The target is bacterial 7,8-dihydroneopterin aldolase.

Target sequence: MLVKILIENLQLFGHHGVHEHERARGQFFAVDAELEFDLPSKDELSETVDYVCVIERIRAVNESSSFSLMETFAQAIAEEILRNFSRVQRVRVRVRKLHPPLPSDITVGAIAAEVIHDRSRLY

Starting minibinder sequence: MREDIEFVRRLLAGMDAGELDEHRLRQSLQYYANLLAEEGRLEGNPVDKAFSAFMRRALNMSPEEQFRALRAAMKEALAELERREAQ

Folding the sequences together gives this model.
């Protein structure tokens, strides 16, 4: 039986964007992640995915790189999760730009890119 | 220059009228930075300089503090723009 752990609205300050000034200044992003793995056979931390550790890895990706595209940022997060958490069979990562560069008369909640990455596709 | 003054005055008016929250203010400033860059007017521009300075401090502020600080930053930018226009 597969279960999911959901990380919702992890807010990050990151230096990502297609414009150089955008990357230099930085901006707020939110990350949503969905971690799919086998139901633990025992009620123990060793049998599950430690979401605190996952969040730390997401923050590390955000801090260690500057991406031009949101989809590349999302892909890097997905790969980092799969590489460091062997129990995760599939991950969905959505990166949201919380303040997209839009005129003041246009209202959106966010602009986002989403990737779905299966462990079998790392190769 | 006149366009920059008009932009900042419009932002401040919207903030004072309760029509712009922090989210929309950030969107508008990001958009304006892109316009300035396209026109070759980004470097040294008082609007972008004030916005960038605010962004460096924002992580340590509550939402209410951020709104007040951003408003103060835009007022400072306006004063500088008006000084340059008078010269």
């Amino acid at each position: 039986m597969l279960v999911k752990i959901l990380i919702e609205n992890l807010q990050l300050f990151g230096h990502h964007g297609v414009h150089e000034h955008e990357r230099a200044r930085g901006q707020f992003f939110a990350v949503d992640a969905e971690l799919e793995f086998d139901l633990p056979s025992k009620d123990e931390l060793s049998e599950t995915v430690d979401y605190v550790c996952v969040i730390e890895r997401i923050r590390a990706v955000n801090e260690s790189s500057s991406f031009s595209l949101m989809e590349t940022f999302a892909q890097a997060i997905a790969e980092e999760i799969l590489r460091n958490f062997s129990r995760v069979q599939r991950v969905r990562v959505r990166v949201r730009k919380l303040h997209p560069p839009l005129p003041s008369d246009i209202t959106v909640g966010a602009i986002a890119a989403e990737v779905i990455h299966d462990r079998s596709r790392l190769y | 220059m006149r366009e920059d003054i008009e932009f900042v005055r419009r932002l401040l008016a919207g903030m004072d009228a309760g029509e712009l929250d922090e989210h929309r203010l950030r969107q508008s400033l990001q958009y304006y930075a892109n316009l300035l860059a396209e026109e070759g007017r980004l470097e040294g521009n008082p609007v972008d300089k004030a916005f960038s300075a605010f962004m460096r401090r924002a992580l340590n502020m509550s939402p209410e503090e951020q709104f007040r600080a951003l408003r103060a930053a835009m007022k400072e930018a306006l004063a500088e723009l008006e000084r340059r226009e008078a010269q």

All structures and binding outcomes here are computed predictions, and none has been measured in an experiment.

What does R24N+A37L+F51V do to the starting binder, the first parent? Predicted affinity falls. In the parent, R24 hydrogen-bonds to the backbone of target S104, A37 grazes target H21, and F51 rests against target R25. The mutant has no reliable modelled placement, so its contacts are unknown. Shortening residues 24 and 51 may put their partners out of reach.

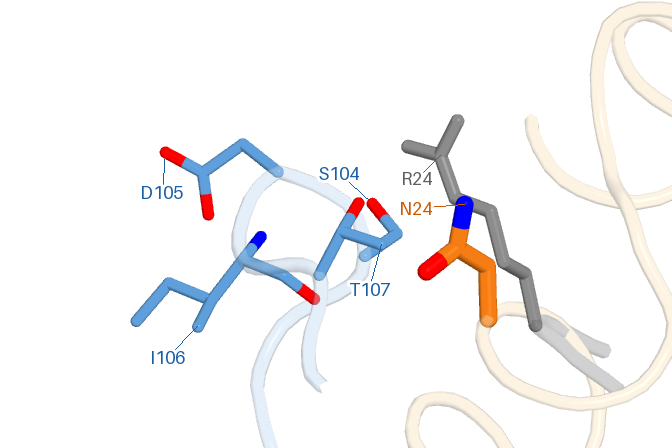
R24N on the parent's pose near target S104, with the old side chain gray, the new one orange and target residues blue. In every panel, a dashed line is a polar contact in that particular model; the text counts only contacts that most of the models share.

How does A37G+F51L+L59F fare? It is disfavored by the calculation, which cannot place it with confidence. Binder L59, in a loop, lies against target F13 and F28, where a rigid ring may fit poorly. Glycine could also loosen helix 2, and F51L removes the aromatic face beside target R25.

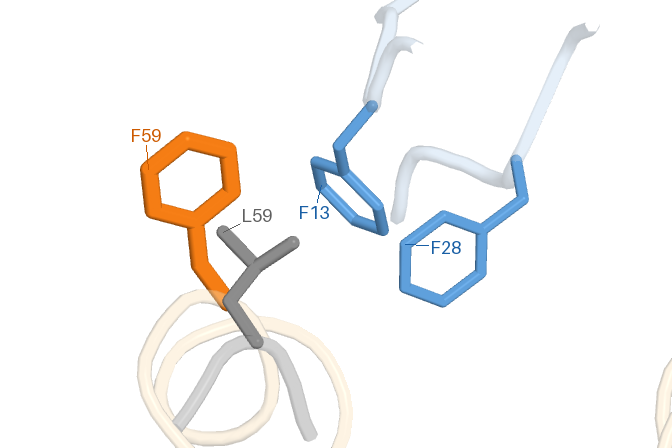
L59F with target F13 and F28.

What about Y31F+N34L, both in helix 2? Predicted binding is about the same, and the parent stays. Binder F31 covers target P101, L102 and P103 as tyrosine did, suggesting that the ring matters more than its hydroxyl. Binder L34 keeps the contact with target H19 and trades a hydrogen bond to target H21 for nonpolar packing.

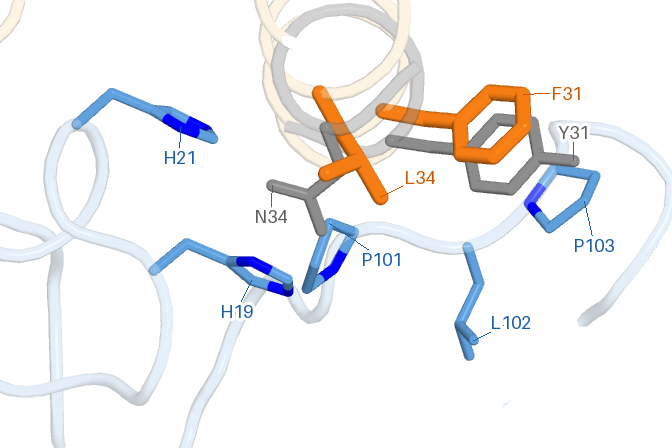
Y31F+N34L with target H19, H21 and P101 to P103.

What follows from Q27Y+L42T+L59W? A predicted loss, with no dependable model of the complex. The parent's Q27 fits against target H99 and P100 and hydrogen-bonds to the backbone of target I106, an arrangement tyrosine may be too bulky to copy. The mutant also shortens binder L42, which touches target H21, and enlarges L59.

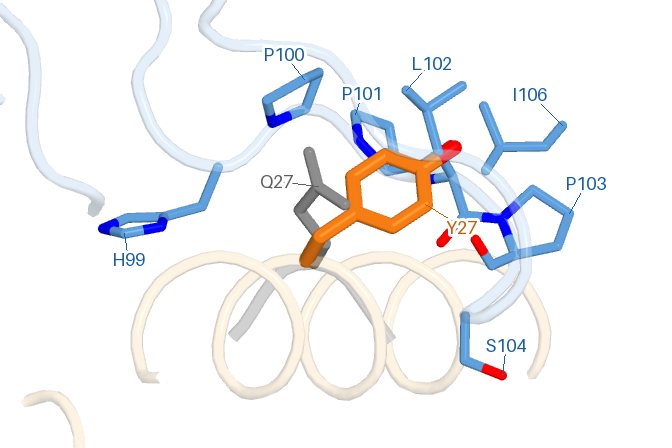
Q27Y overlaid on the parent's pose, with target H99 to S104 and I106.

How does Y31I+F51Y compare with the parent? It is expected to hurt, and its position on the target is uncertain. Branched isoleucine probably cannot cover target P101 to P103 as a flat ring does. The hydroxyl added at binder position 51, beside target R25, could also contribute.

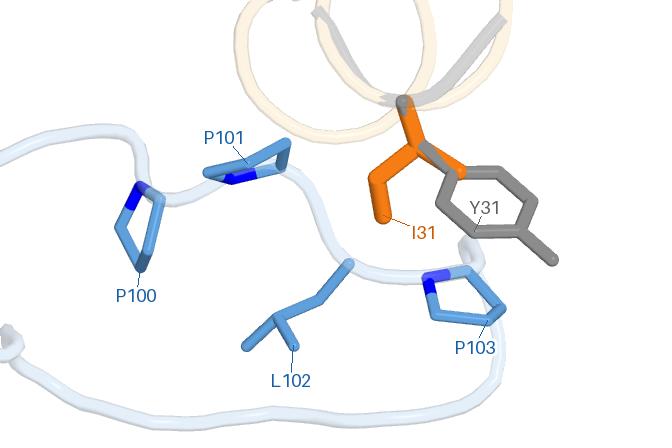
Y31I overlaid on the parent's pose, with target P100 to P103.

What happens with H23D+R24W? The pair is predicted to impair binding, and no convincing complex emerges. The parent's H23 lies against target H99 and hydrogen-bonds to it and to the backbone of target L98 and V108. Aspartate normally cannot donate hydrogen bonds, and tryptophan is unlikely to reproduce arginine's link to target S104.

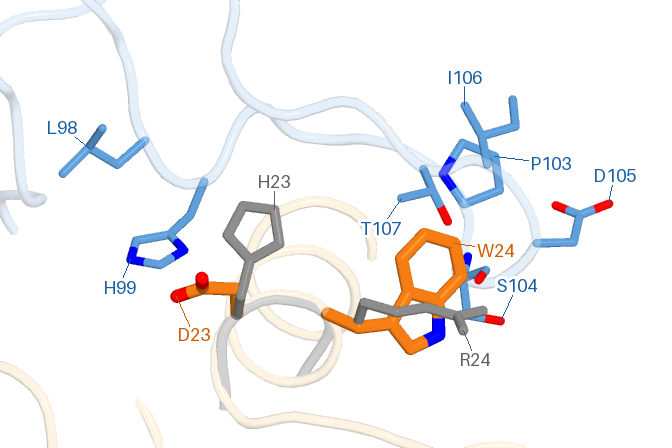
H23D+R24W overlaid on the parent's pose, with target L98, H99 and P103 to T107.

What is the effect of R24L+A58L? Predicted affinity falls, again without a trustworthy placement. A leucine side chain cannot make binder R24's hydrogen bond to target S104. Binder A58, in helix 3, only brushes target F28, but may lack room to grow.

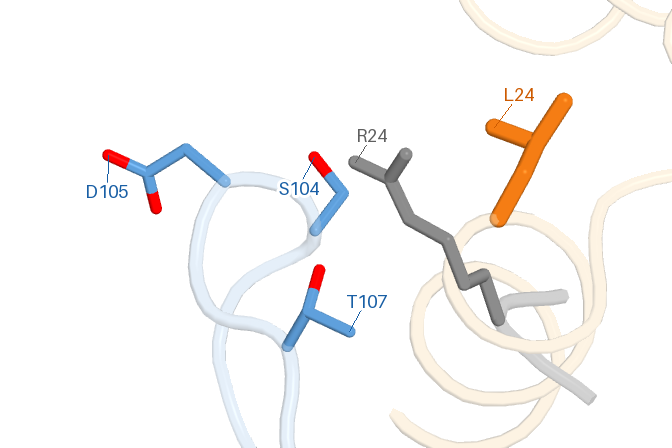
R24L overlaid on the parent's pose, with target S104, D105 and T107.

Where does Y31W+A37L leave the design? The calculation disfavors it and finds no firm binding arrangement. Tryptophan keeps a ring at binder position 31 but may be too broad for the surface around target P101 and P103. Leucine at 37 could instead crowd target H21.

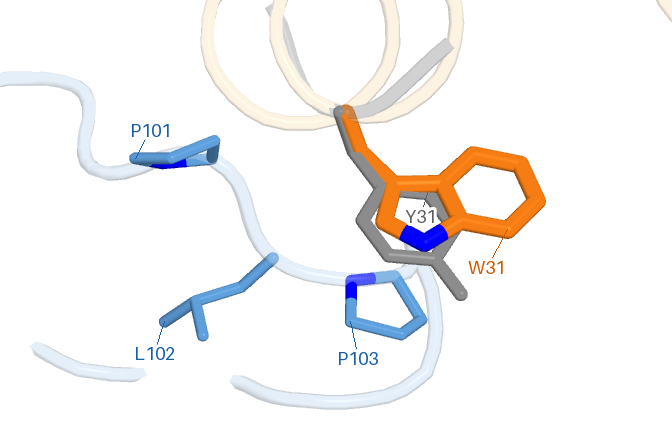
Y31W overlaid on the parent's pose, with target P101, L102 and P103.

And A33T+S52W? This is a predicted loss, with the new contacts unresolved. The parent's small S52, in helix 3, hydrogen-bonds to target R25, and tryptophan would replace that hydroxyl with considerable bulk. Binder A33 skims target H21 and R25, and branched threonine suits a helix less well.

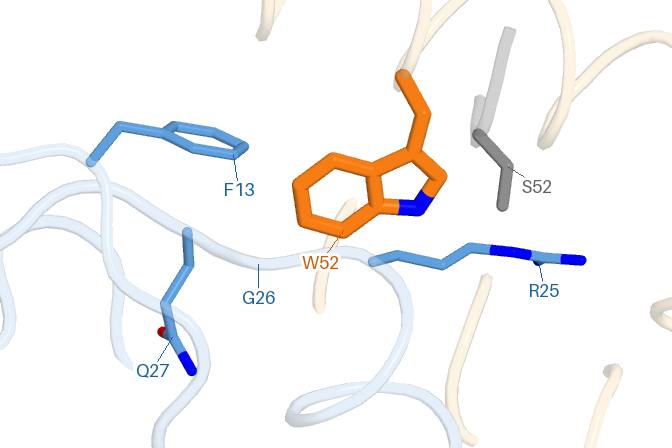
S52W with target F13, R25, G26 and Q27.

What comes of Q27Y+Y31F? It is expected to hurt binding and cannot be placed reliably. Since Y31F was tolerated alongside N34L, Q27Y is the likelier cause, perhaps because it gives up glutamine's hydrogen bond to the backbone of target I106.

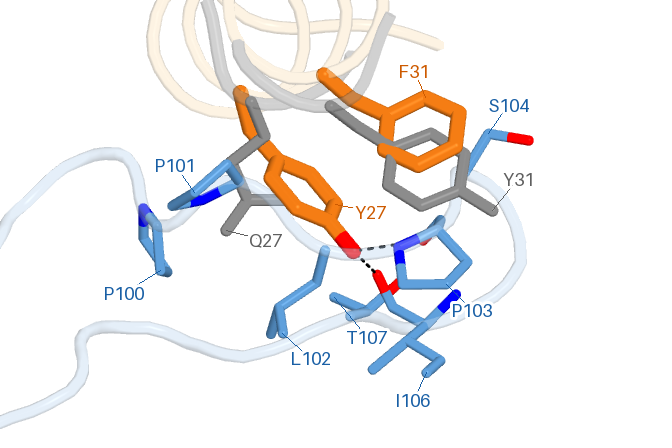
Q27Y+Y31F with target P100 to S104, I106 and T107.

How is M55F+L59Y judged? It is disfavored by the calculation, with no credible pose. The parent's M55 nestles against target F13 and R25, and its L59 against target F13 and F28. Rigid rings may adapt to this aromatic patch less readily than aliphatic chains do.

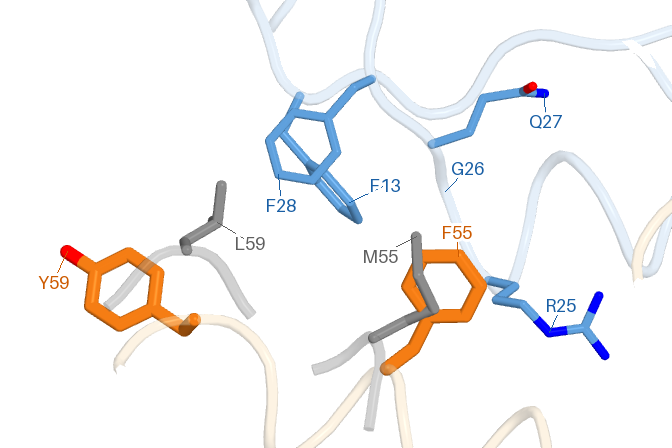
M55F+L59Y with target F13 and R25 to F28.

What does R26I+Q30N do? Predicted affinity rises sharply, and this mutant becomes the parent. Binder R26 lay against target F28 and H99, whereas I26 keeps only H99. At binder position 30, the shorter amide still touches target P101 but exchanges a hydrogen bond to target R25 for one to the backbone of target H99. That bond may anchor helix 2 more precisely, though the share of each substitution is unknown.

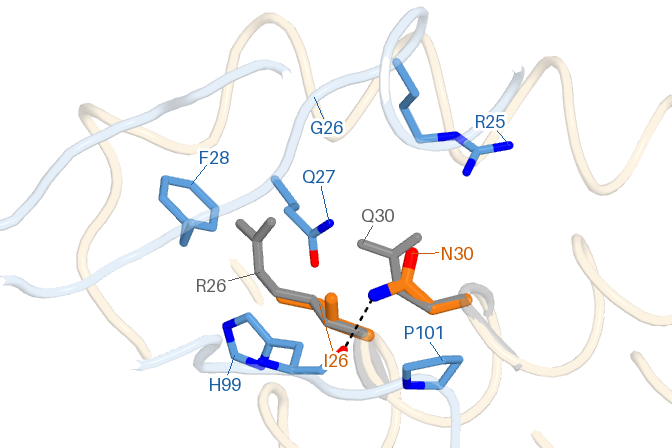
R26I+Q30N with target R25, F28, H99 and P101.

What about E22D+L29G? It is predicted to impair binding, so the parent is kept. Neither binder position had a steady target contact, and G29 only grazes target R25. Elsewhere, binder F51 and M55 lose their packing on target R25, while I26, N34 and A37 gain contacts. Glycine may loosen helix 2 and shift the fit.

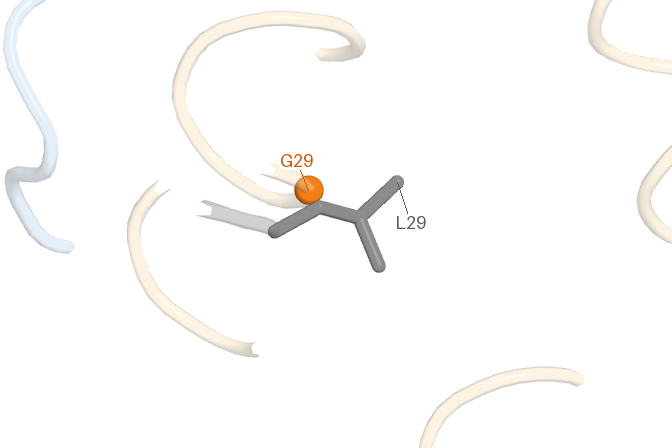
L29G, with no target residue near enough to be drawn.

How does A33M+N34S+Q66K turn out? It is a predicted gain, and all three substitutions are carried forward. Binder M33 reaches target R25, which alanine only skimmed, and K66 in helix 4 settles against target F28, which glutamine only brushed. Binder S34 gives up asparagine's hydrogen bond to target H21, while A37 now packs there. The added contact from long side chains may outweigh the lost bond.

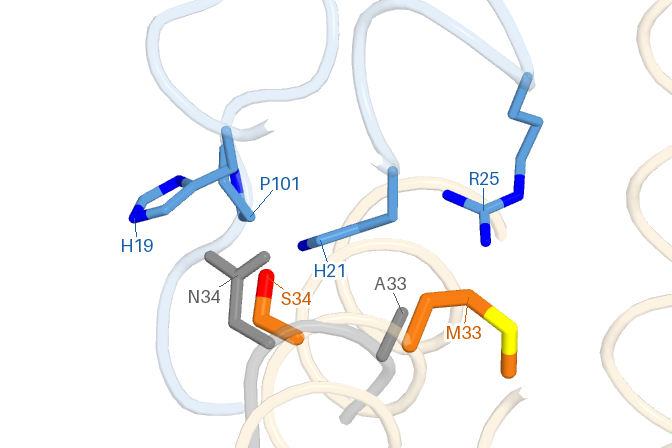
A33M+N34S with target H19, H21, R25 and P101.

What is the result of M33S+L59G? Predicted affinity falls, and neither substitution is kept. Binder S33 hydrogen-bonds to target R25 in place of methionine's packing. Binder L59 had come to touch target Q11, L12, F13 and F28, whereas glycine hardly reaches F28. Emptying that site is a plausible cause, although the two effects cannot be separated.

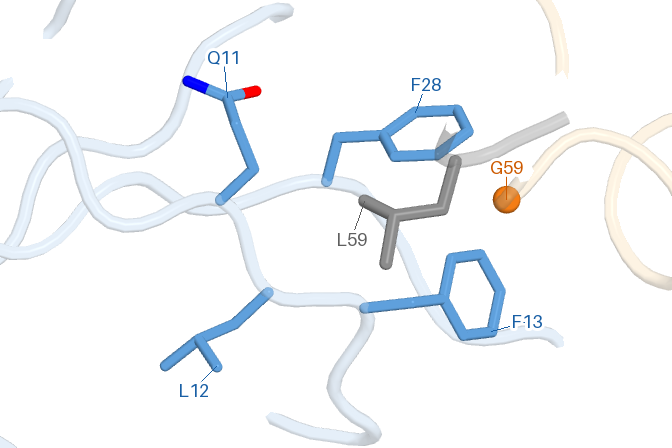
L59G with target Q11, L12, F13 and F28.

How does L42P+R56Y compare? The calculation sees no real change, and the parent stays. Proline in the binder's loop loses leucine's contact with target H21, while binder Y56 packs against target F13, which arginine only grazed. The effects may cancel, or both may be small.

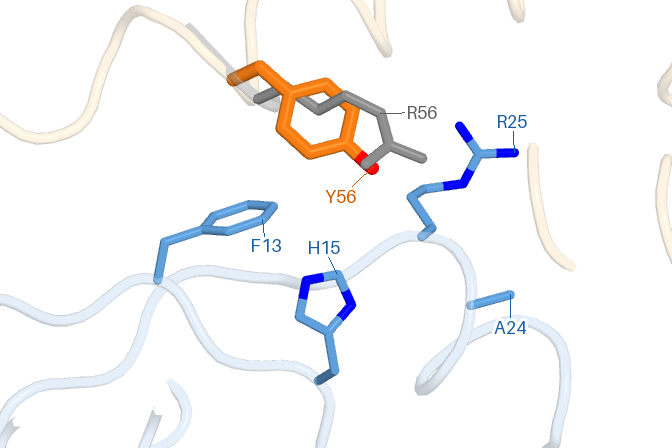
R56Y with target F13, H15, A24 and R25.

What happens with L25G+A58S? The pair is expected to help and is adopted. Binder position 25 has no steady target contact before or after, and S58 brushes target F28 just as alanine did. Elsewhere, binder R56 gains packing on target F13 and I26 loses it on target F28. These contacts do not clearly explain the gain.

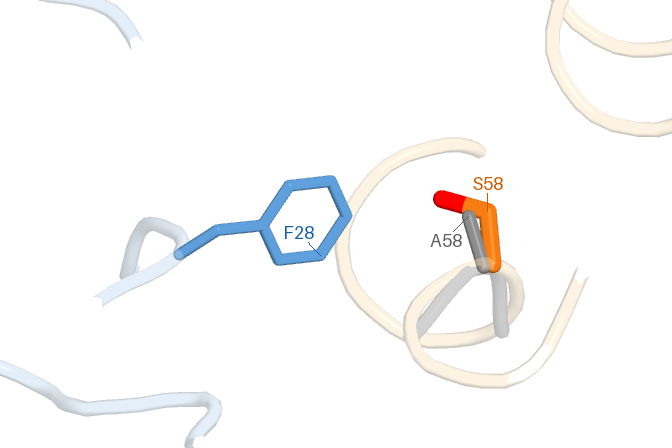
A58S with target F28.

The best design overall carries L25G+R26I+Q30N+A33M+N34S+A58S+Q66K. It has a confidently modelled interface and is predicted to bind far better than the starting binder.

Final sequence: MREDIEFVRRLLAGMDAGELDEHRGIQSLNYYMSLLAEEGRLEGNPVDKAFSAFMRRSLNMSPEEKFRALRAAMKEALAELERREAQ

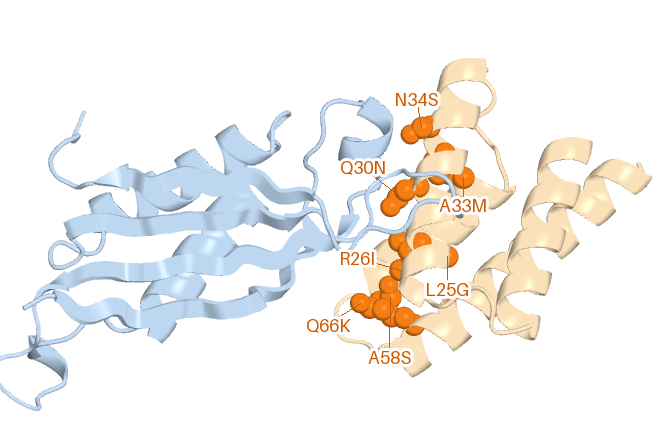
The final complex, with the target pale blue, the binder pale orange and side chains that differ from the start as orange spheres.

What does this target want from a binder? Along the target loop from L98 to V108, the predictions favor hydrogen bonds to the backbone, supplied by binder H23, R24, Q27 and N30. These are accompanied by binder I26 against target H99 and a tyrosine or phenylalanine at position 31 over target P101 to P103.

Around target R25, the favored design has a salt bridge from binder D48, a hydrogen bond from S52 and packing from M33 and F51. The aromatic patch of target F13 and F28 is met by the nonringed chains of binder M55, R56, L59 and K66. Binder A37 and L42 touch target H21, where the demands seem looser, since mutants replacing N34 or L42 can hold their predicted affinity.

The predictions disfavor mutants that replace binder H23, R24, Q27 or F51, put rings at 52, 55 or 59, strip the side chain from 59, or use isoleucine or tryptophan at 31. Every mutant combines substitutions, so these preferences for individual positions remain inferences.